Nanobody mutations against bacterial ribosomal protein uL24

Target, large ribosomal subunit protein uL24: MRTMKIKTGDRVEVLAGKDRGKSGKVIQTFPPERRVVVEGLGRLTRHLRARGNQKGQLVTFWRPVDVSNVALLCPKCGKKTRVGAKTLDTGKRVRVCKKCHETI

Starting nanobody: QVQLVESGGGLVQAGGSLRLSCAASRSISNIVLMGWYRQAPGKQRELVADIDSGGSTDYADSVKGRFTIARDNAKNTAYLQMNSLKPEDTAVYYCNAYVLGPLLLSLWGQGTQVTVSS

The two are predicted to dock like this:
Amino acid sequence: MRTMKIKTGDRVEVLAGKDRGKSGKVIQTFPPERRVVVEGLGRLTRHLRARGNQKGQLVTFWRPVDVSNVALLCPKCGKKTRVGAKTLDTGKRVRVCKKCHETI
Amino acid sequence: QVQLVESGGGLVQAGGSLRLSCAASRSISNIVLMGWYRQAPGKQRELVADIDSGGSTDYADSVKGRFTIARDNAKNTAYLQMNSLKPEDTAVYYCNAYVLGPLLLSLWGQGTQVTVSS
């Protein structure tokens, strides 16, 4: 099973489709689906119906996107990058930027 | 408590058709995206098709023109019409739905076997 390396909190850039070139923060991940939700991208709207004394409302959410269609924006060098991994002397695995080689 | 109940799988000859159904076990008005993934033995699970609450659809390239996804919001049910079936469509098909809350909640069905014989 392939491990999904994009995590909540990462900034990513969309690589394909309508939102190509746009970026945002990953606010939710779905590893079995290999999808992420990027705040501000893939906007959808749904009407929620009224309940009790609360009025109906229009709710905006962001459609999950396939992780193959996004790239990490490295927090250290700012470049669009692939994510590598290394094992520290403590045995802990960490992510590394494949462009600047810093721990992410 | 909410479960997705899948039906409509089975054995069919190449060139044949099947229609899969997926319904939530309870009435849920906030399902915003429904669809199917499939997984063949030894392969990774892949998206087949999905449909959002507004009727927008997405399809894997391998099924475009042969499969049609539709949604009946009144019954909280999605349907996958699979035409012109090929042996490579053989897989377990899993229904997936996203429920809108403070964050999205993902739900999965138990899977239904589709087998296409040559």
């Amino acid at each position: 099973m392939r491990t999904m390396k994009i995590k909540t909190g990462d900034r990513v850039e969309v690589l394909a489709g309508k939102d190509r070139g746009k970026s945002g923060k990953v606010i939710q991940t779905f590893p079995p689906e290999r999808r992420v939700v990027v705040e501000g991208l893939g906007r959808l709207t749904r009407h929620l119906r009224a309940r009790g004394n609360q009025k109906g409302q229009l709710v905006t959410f962001w459609r999950p996107v396939d992780v193959s269609n996004v790239a990490l924006l490295c927090p250290k060098c700012g470049k669009k990058t692939r994510v590598g991994a290394k094992t520290l002397d403590t045995g802990k695995r960490v992510r590394v930027c494949k462009k600047c080689h810093e721990t992410i | 408590q909410v479960q997705l109940v899948e039906s409509g799988g089975g054995l069919v000859q190449a060139g044949g058709s099947l229609r899969l159904s997926c319904a939530a076990s309870r009435s849920i008005s906030n399902i915003v995206l429904m669809g199917w993934y499939r997984q063949a033995p030894g392969k990774q699970r892949e998206l087949v098709a999905d449909i959002d609450s507004g009727g927008s659809t997405d399809y894997a390239d391998s099924v475009k023109g042969r499969f049609t996804i539709a949604r009946d919001n009144a019954k909280n049910t999605a349907y996958l019409q699979m035409n012109s079936l090929k042996p490579e469509d053989t897989a377990v098909y899993y229904c997936n739905a996203y429920v809108l809350g403070p964050l999205l909640l993902s739900l999965w069905g138990q899977g239904t076997q589709v087998t296409v014989s040559s």

The site on uL24 combined hydrophobic residues (Phe30, Val59, Phe61, Pro64) with arginines (Arg35, Arg46, Arg63) and the acidic Glu33. All three CDRs and part of the nanobody framework met this surface. Numbering is sequential along each chain and follows no antibody scheme. Every structure and binding outcome here was computed, and none was measured. Each trial mutated the template, meaning the best nanobody up to that point.

The first trial was L33F in CDR1, where leucine only grazed the target's Arg35, Arg63 and Pro64. Predicted affinity increased, and the mutation was kept. Phenylalanine packed against the target's Leu44, Phe61, Arg63 and Pro64. Filling this space probably outweighed the loss of the binder's Tyr37 hydrogen bond and Asp50 salt bridge to target Arg35 and Arg63, respectively.

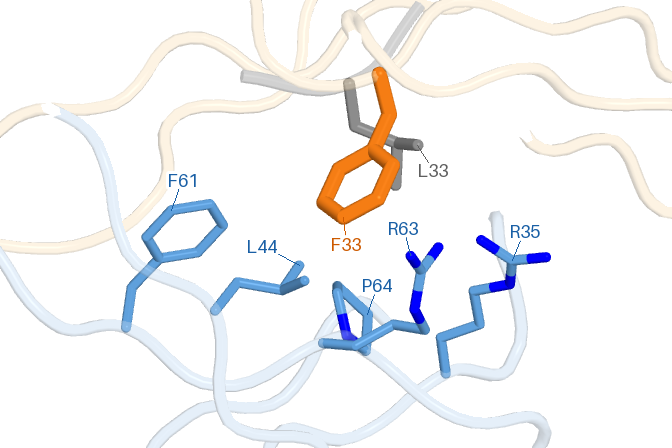
L33F, with the old side chain gray, the new one orange, and target Arg35, Leu44, Phe61, Arg63 and Pro64 blue. Each close-up shows one of several predicted models, with close polar atoms joined by dashes; the text follows the consensus of the predictions, so the two can differ.

L104W replaced a CDR3 leucine that lay against the target's Phe30 and Pro64 and hydrogen-bonded through its backbone to Gln28. Predicted affinity decreased. Tryptophan added contacts with target Val37, Leu44 and the Trp62 backbone. However, the binder's Val32 and Phe33 left target Phe61, and its Ile31 lost a backbone hydrogen bond to Arg46, suggesting that the ring displaced CDR1.

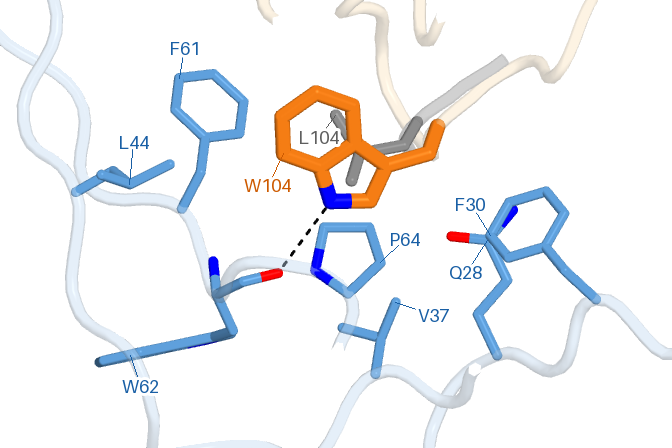
L104W with target Gln28, Phe30, Val37, Leu44, Phe61, Trp62 and Pro64.

N30Y changed a CDR1 asparagine that brushed the target's Arg46 and Leu48. The result was a decrease in predicted affinity. Tyrosine settled on Leu48, but perhaps gained too little there to offset losing the binder's Ile31 hydrogen bond to Arg46.

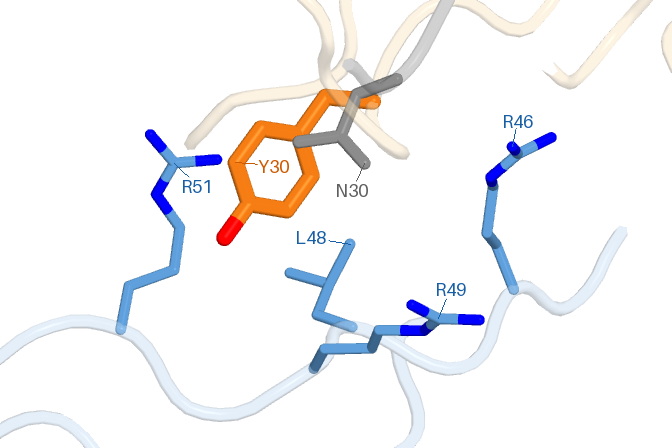
N30Y with target Arg46, Leu48, Arg49 and Arg51.

Next came S29D, at a CDR1 serine that in this template made only slight contact with the target's Arg51. Predicted affinity increased, and Asp29 joined the template. It formed a salt bridge with target Arg49 and a backbone hydrogen bond to Arg46. A negative charge likely suited this arginine-rich stretch.

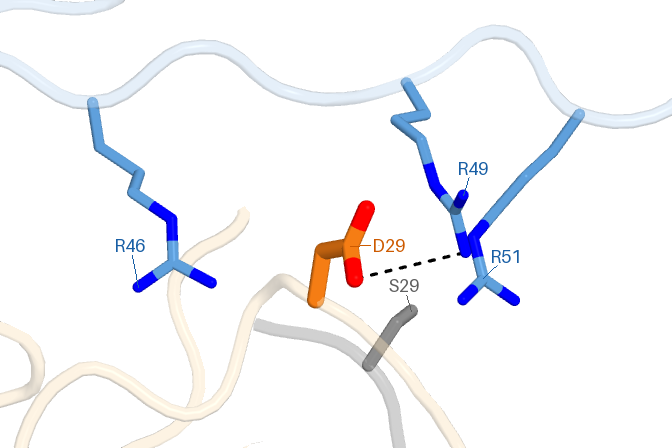
S29D with target Arg46, Arg49 and Arg51.

L104W was then tried with Asp29 present, the leucine still contacting the target's Gln28, Phe30 and Pro64. This time predicted affinity decreased sharply. Tryptophan reached target Val37 and the Trp62 backbone, while CDR1 lost the same contacts as before. Target Phe61 again lost partners without gaining the tryptophan, a plausible cost.

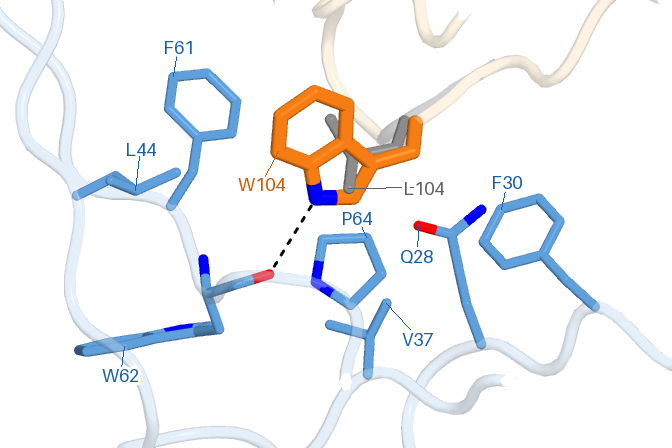
L104W with target Gln28, Phe30, Val37, Phe61, Trp62 and Pro64.

One trial combined D50S, Y98K and L103D. In CDR2, Asp50 had formed a salt bridge with target Arg35. In CDR3, Tyr98 had rested on target Phe30, Glu33 and Pro64, hydrogen-bonding to Glu33, and Leu103 had rested on Gln28. Predicted affinity decreased greatly, and the nanobody could not be placed reliably. Losing both a charge pair and an aromatic ring may have been responsible, but no single mutation could be blamed.

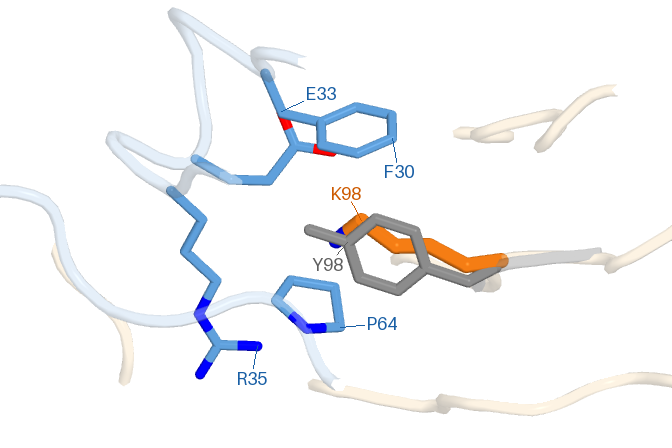
Y98K, laid onto the earlier design's pose, with target Phe30, Glu33, Arg35 and Pro64.

S106D altered a CDR3 serine that touched the target's Phe30 and hydrogen-bonded to Glu33. A large decrease in predicted affinity followed, with no dependable binding geometry. Aspartate would put a negative charge next to Glu33, so repulsion was a likely cause.

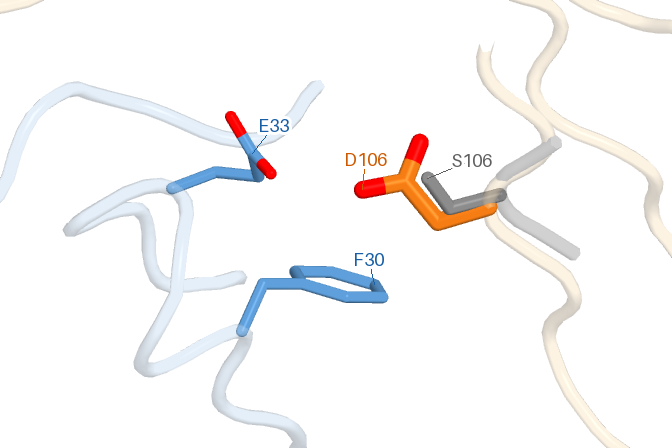
S106D with target Phe30 and Glu33.

In CDR2, S53D replaced a serine hydrogen-bonded to the target's Arg46. Predicted affinity increased, and the mutation was carried forward. Aspartate formed a salt bridge with Arg46, apparently worth more than the contacts that the binder's Asp29, Ile31 and Val32 lost with that arginine. The binder's Leu104 also gained contact with target Phe61.

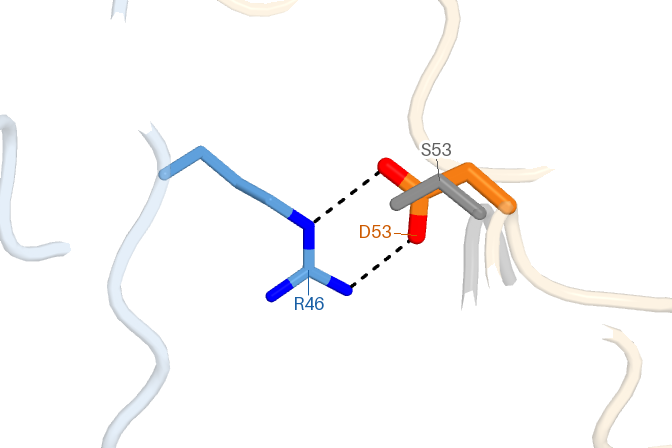
S53D with target Arg46.

L103P changed the CDR3 leucine lying against the target's Gln28. Predicted affinity was essentially unchanged, so the template stayed as it was. Proline scarcely reached Gln28, though the binder's neighboring Pro102 gained contact with target Val59, which may have compensated.

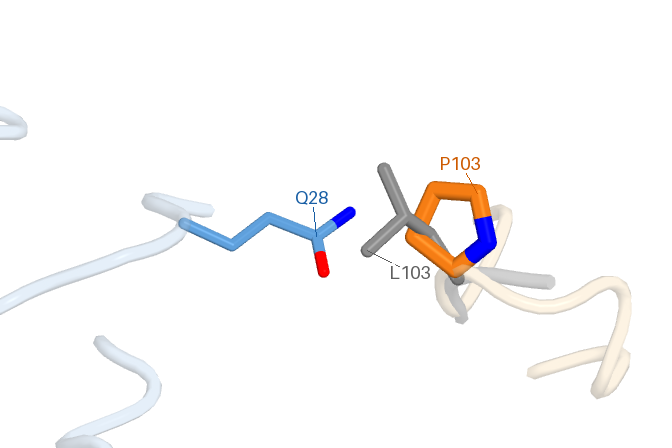
L103P with target Gln28.

L103F put an aromatic ring in place of that same leucine beside target Gln28. Again predicted affinity held about level, and leucine stayed. Phenylalanine only skimmed Gln28, suggesting that this contact contributed little.

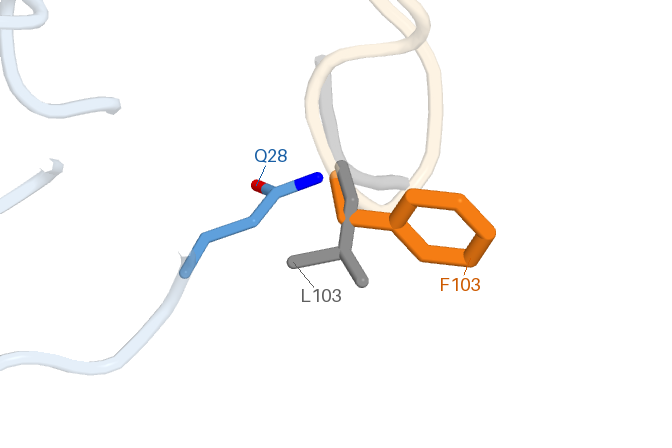
L103F with target Gln28.

F33G, Y98W and L103S were made together. Phe33 had packed against target Leu44, Phe61, Arg63 and Pro64, Tyr98 against Phe30, Glu33 and Pro64, and Leu103 against Gln28. Predicted affinity decreased steeply. Glycine made no lasting contact and serine hardly any. Tryptophan kept the tyrosine's packing, but hydrogen bonds from binder positions 96 and 98 to target Glu33 disappeared, while the binder's Trp108 gained one. Lost hydrophobic packing may have contributed, though the mutations were not separated.

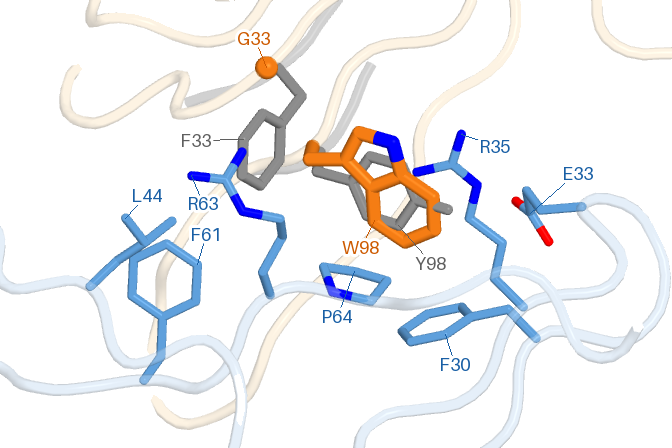
Y98W and F33G with target Phe30, Glu33, Leu44, Phe61, Arg63 and Pro64.

F33D exchanged the ring that contacted target Leu44, Phe61, Arg63 and Pro64 for a carboxylate. The decrease in predicted affinity was large. Aspartate formed a salt bridge with Arg63 but gave up the packing, implying that this position needed hydrophobic bulk more than charge.

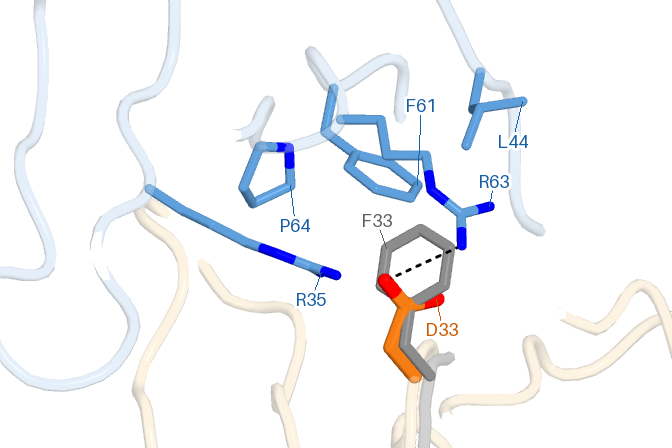
F33D with target Arg35, Leu44, Phe61, Arg63 and Pro64.

V32W enlarged a CDR1 valine that sat against the target's Phe61. Predicted affinity decreased. Tryptophan reached target Leu44, Arg63 and Pro64, while the binder's Phe33 lost Leu44, Phe61 and Arg63. The neighboring rings seemed to compete for the same space.

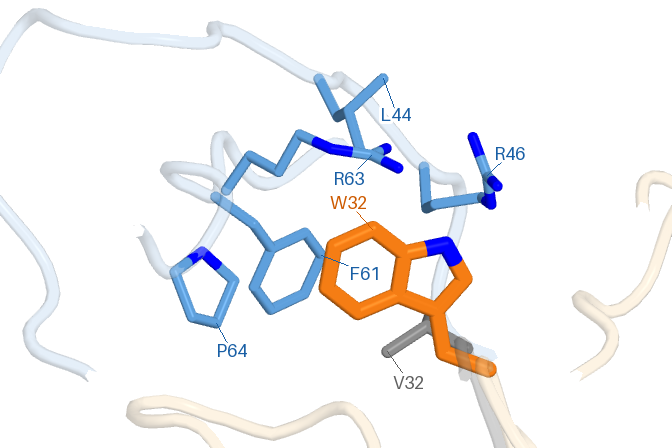
V32W with target Leu44, Arg46, Phe61, Arg63 and Pro64.

G101I, L103P and L104W were combined in CDR3. Gly101 had no consistent target contact, Leu103 touched target Gln28, and Leu104 contacted Gln28, Phe30, Phe61 and Pro64. Predicted affinity increased, and all three entered the template. Isoleucine just grazed target Leu48, and proline packed against Gln28 and Phe61. Tryptophan kept the leucine's partners and added Leu44 and a hydrogen bond to the Trp62 backbone.

CDR1 again left target Phe61, and the binder's Asp52 lost its salt bridge to Arg63, but now the binder's Pro102, Pro103 and Trp104 all covered Phe61. A reshaped loop may have accommodated the tryptophan. No mutation could take sole credit, and Asp53 had also been absent from the earlier L104W trials.

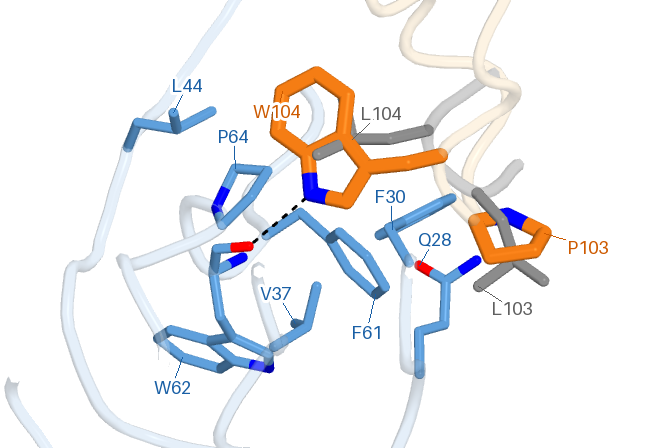
L104W and L103P with target Gln28, Phe30, Leu44, Phe61, Trp62 and Pro64.

Y98R replaced the CDR3 tyrosine that packed against target Phe30 and Pro64 and hydrogen-bonded to Glu33. Predicted affinity decreased substantially. The new arginine lay near the target's Arg35, and the binder lost its Asp50 salt bridge to Arg35, its Asn96 hydrogen bond to Glu33 and its Phe33 contact with Leu44. Charge repulsion probably compounded the loss of the ring.

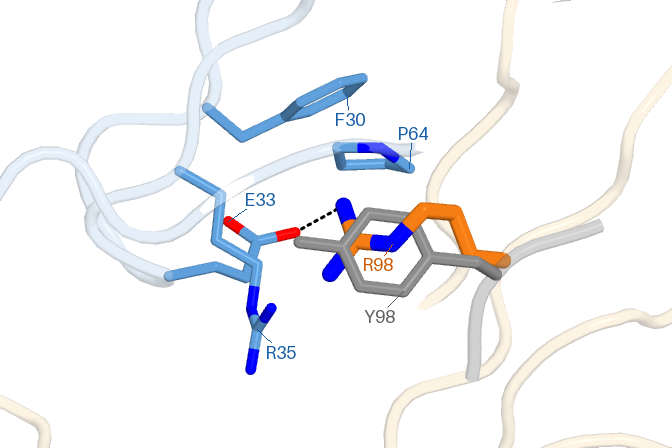
Y98R with target Phe30, Glu33, Arg35 and Pro64.

P102Y changed a CDR3 proline resting on the target's Val59 and Phe61. It brought a large decrease in predicted affinity. Tyrosine found no stable contact, and the binder's Val32, Tyr98 and Trp104 each lost an interaction. Proline may have held the loop in shape as well as packing against the target.

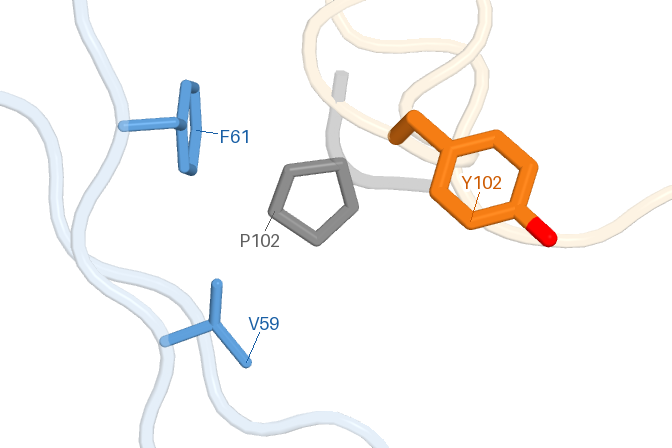
P102Y with target Val59 and Phe61.

The best design carried S29D, L33F, S53D, G101I, L103P and L104W. Its interface was modelled with confidence, and its predicted affinity was far above that of the starting nanobody.

Final nanobody: QVQLVESGGGLVQAGGSLRLSCAASRSIDNIVFMGWYRQAPGKQRELVADIDDGGSTDYADSVKGRFTIARDNAKNTAYLQMNSLKPEDTAVYYCNAYVLIPPWLSLWGQGTQVTVSS

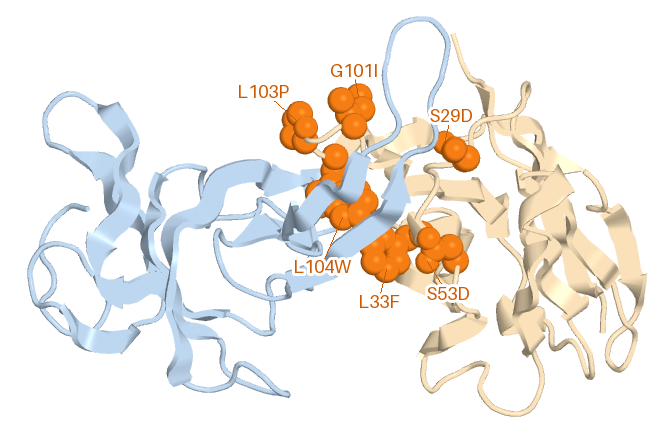
The final complex, with the target pale blue, the binder pale orange and side chains that differ from the start as orange spheres.

The predictions favored hydrophobic cover for the target's Phe30, Leu44, Val59, Phe61 and Pro64, supplied by the binder's Phe33, Tyr98, Leu100, Pro102 and Trp104. Tryptophan at 104 was favored only alongside Ile101 and Pro103 in the Asp53 template, whereas position 103 alone tolerated leucine, proline or phenylalanine. Acidic side chains suited the surrounding arginines, with binder Asp29 facing target Arg49 and Arg51, Asp53 facing Arg46, and Asp50 facing Arg35. Target Glu33 was met by neutral hydrogen-bonding side chains, the binder's Asn96, Tyr98 and Ser106. The predictions argued against acid at binder positions 33 and 106, positive charge at 98, and large aromatics at 30, 32 and 102.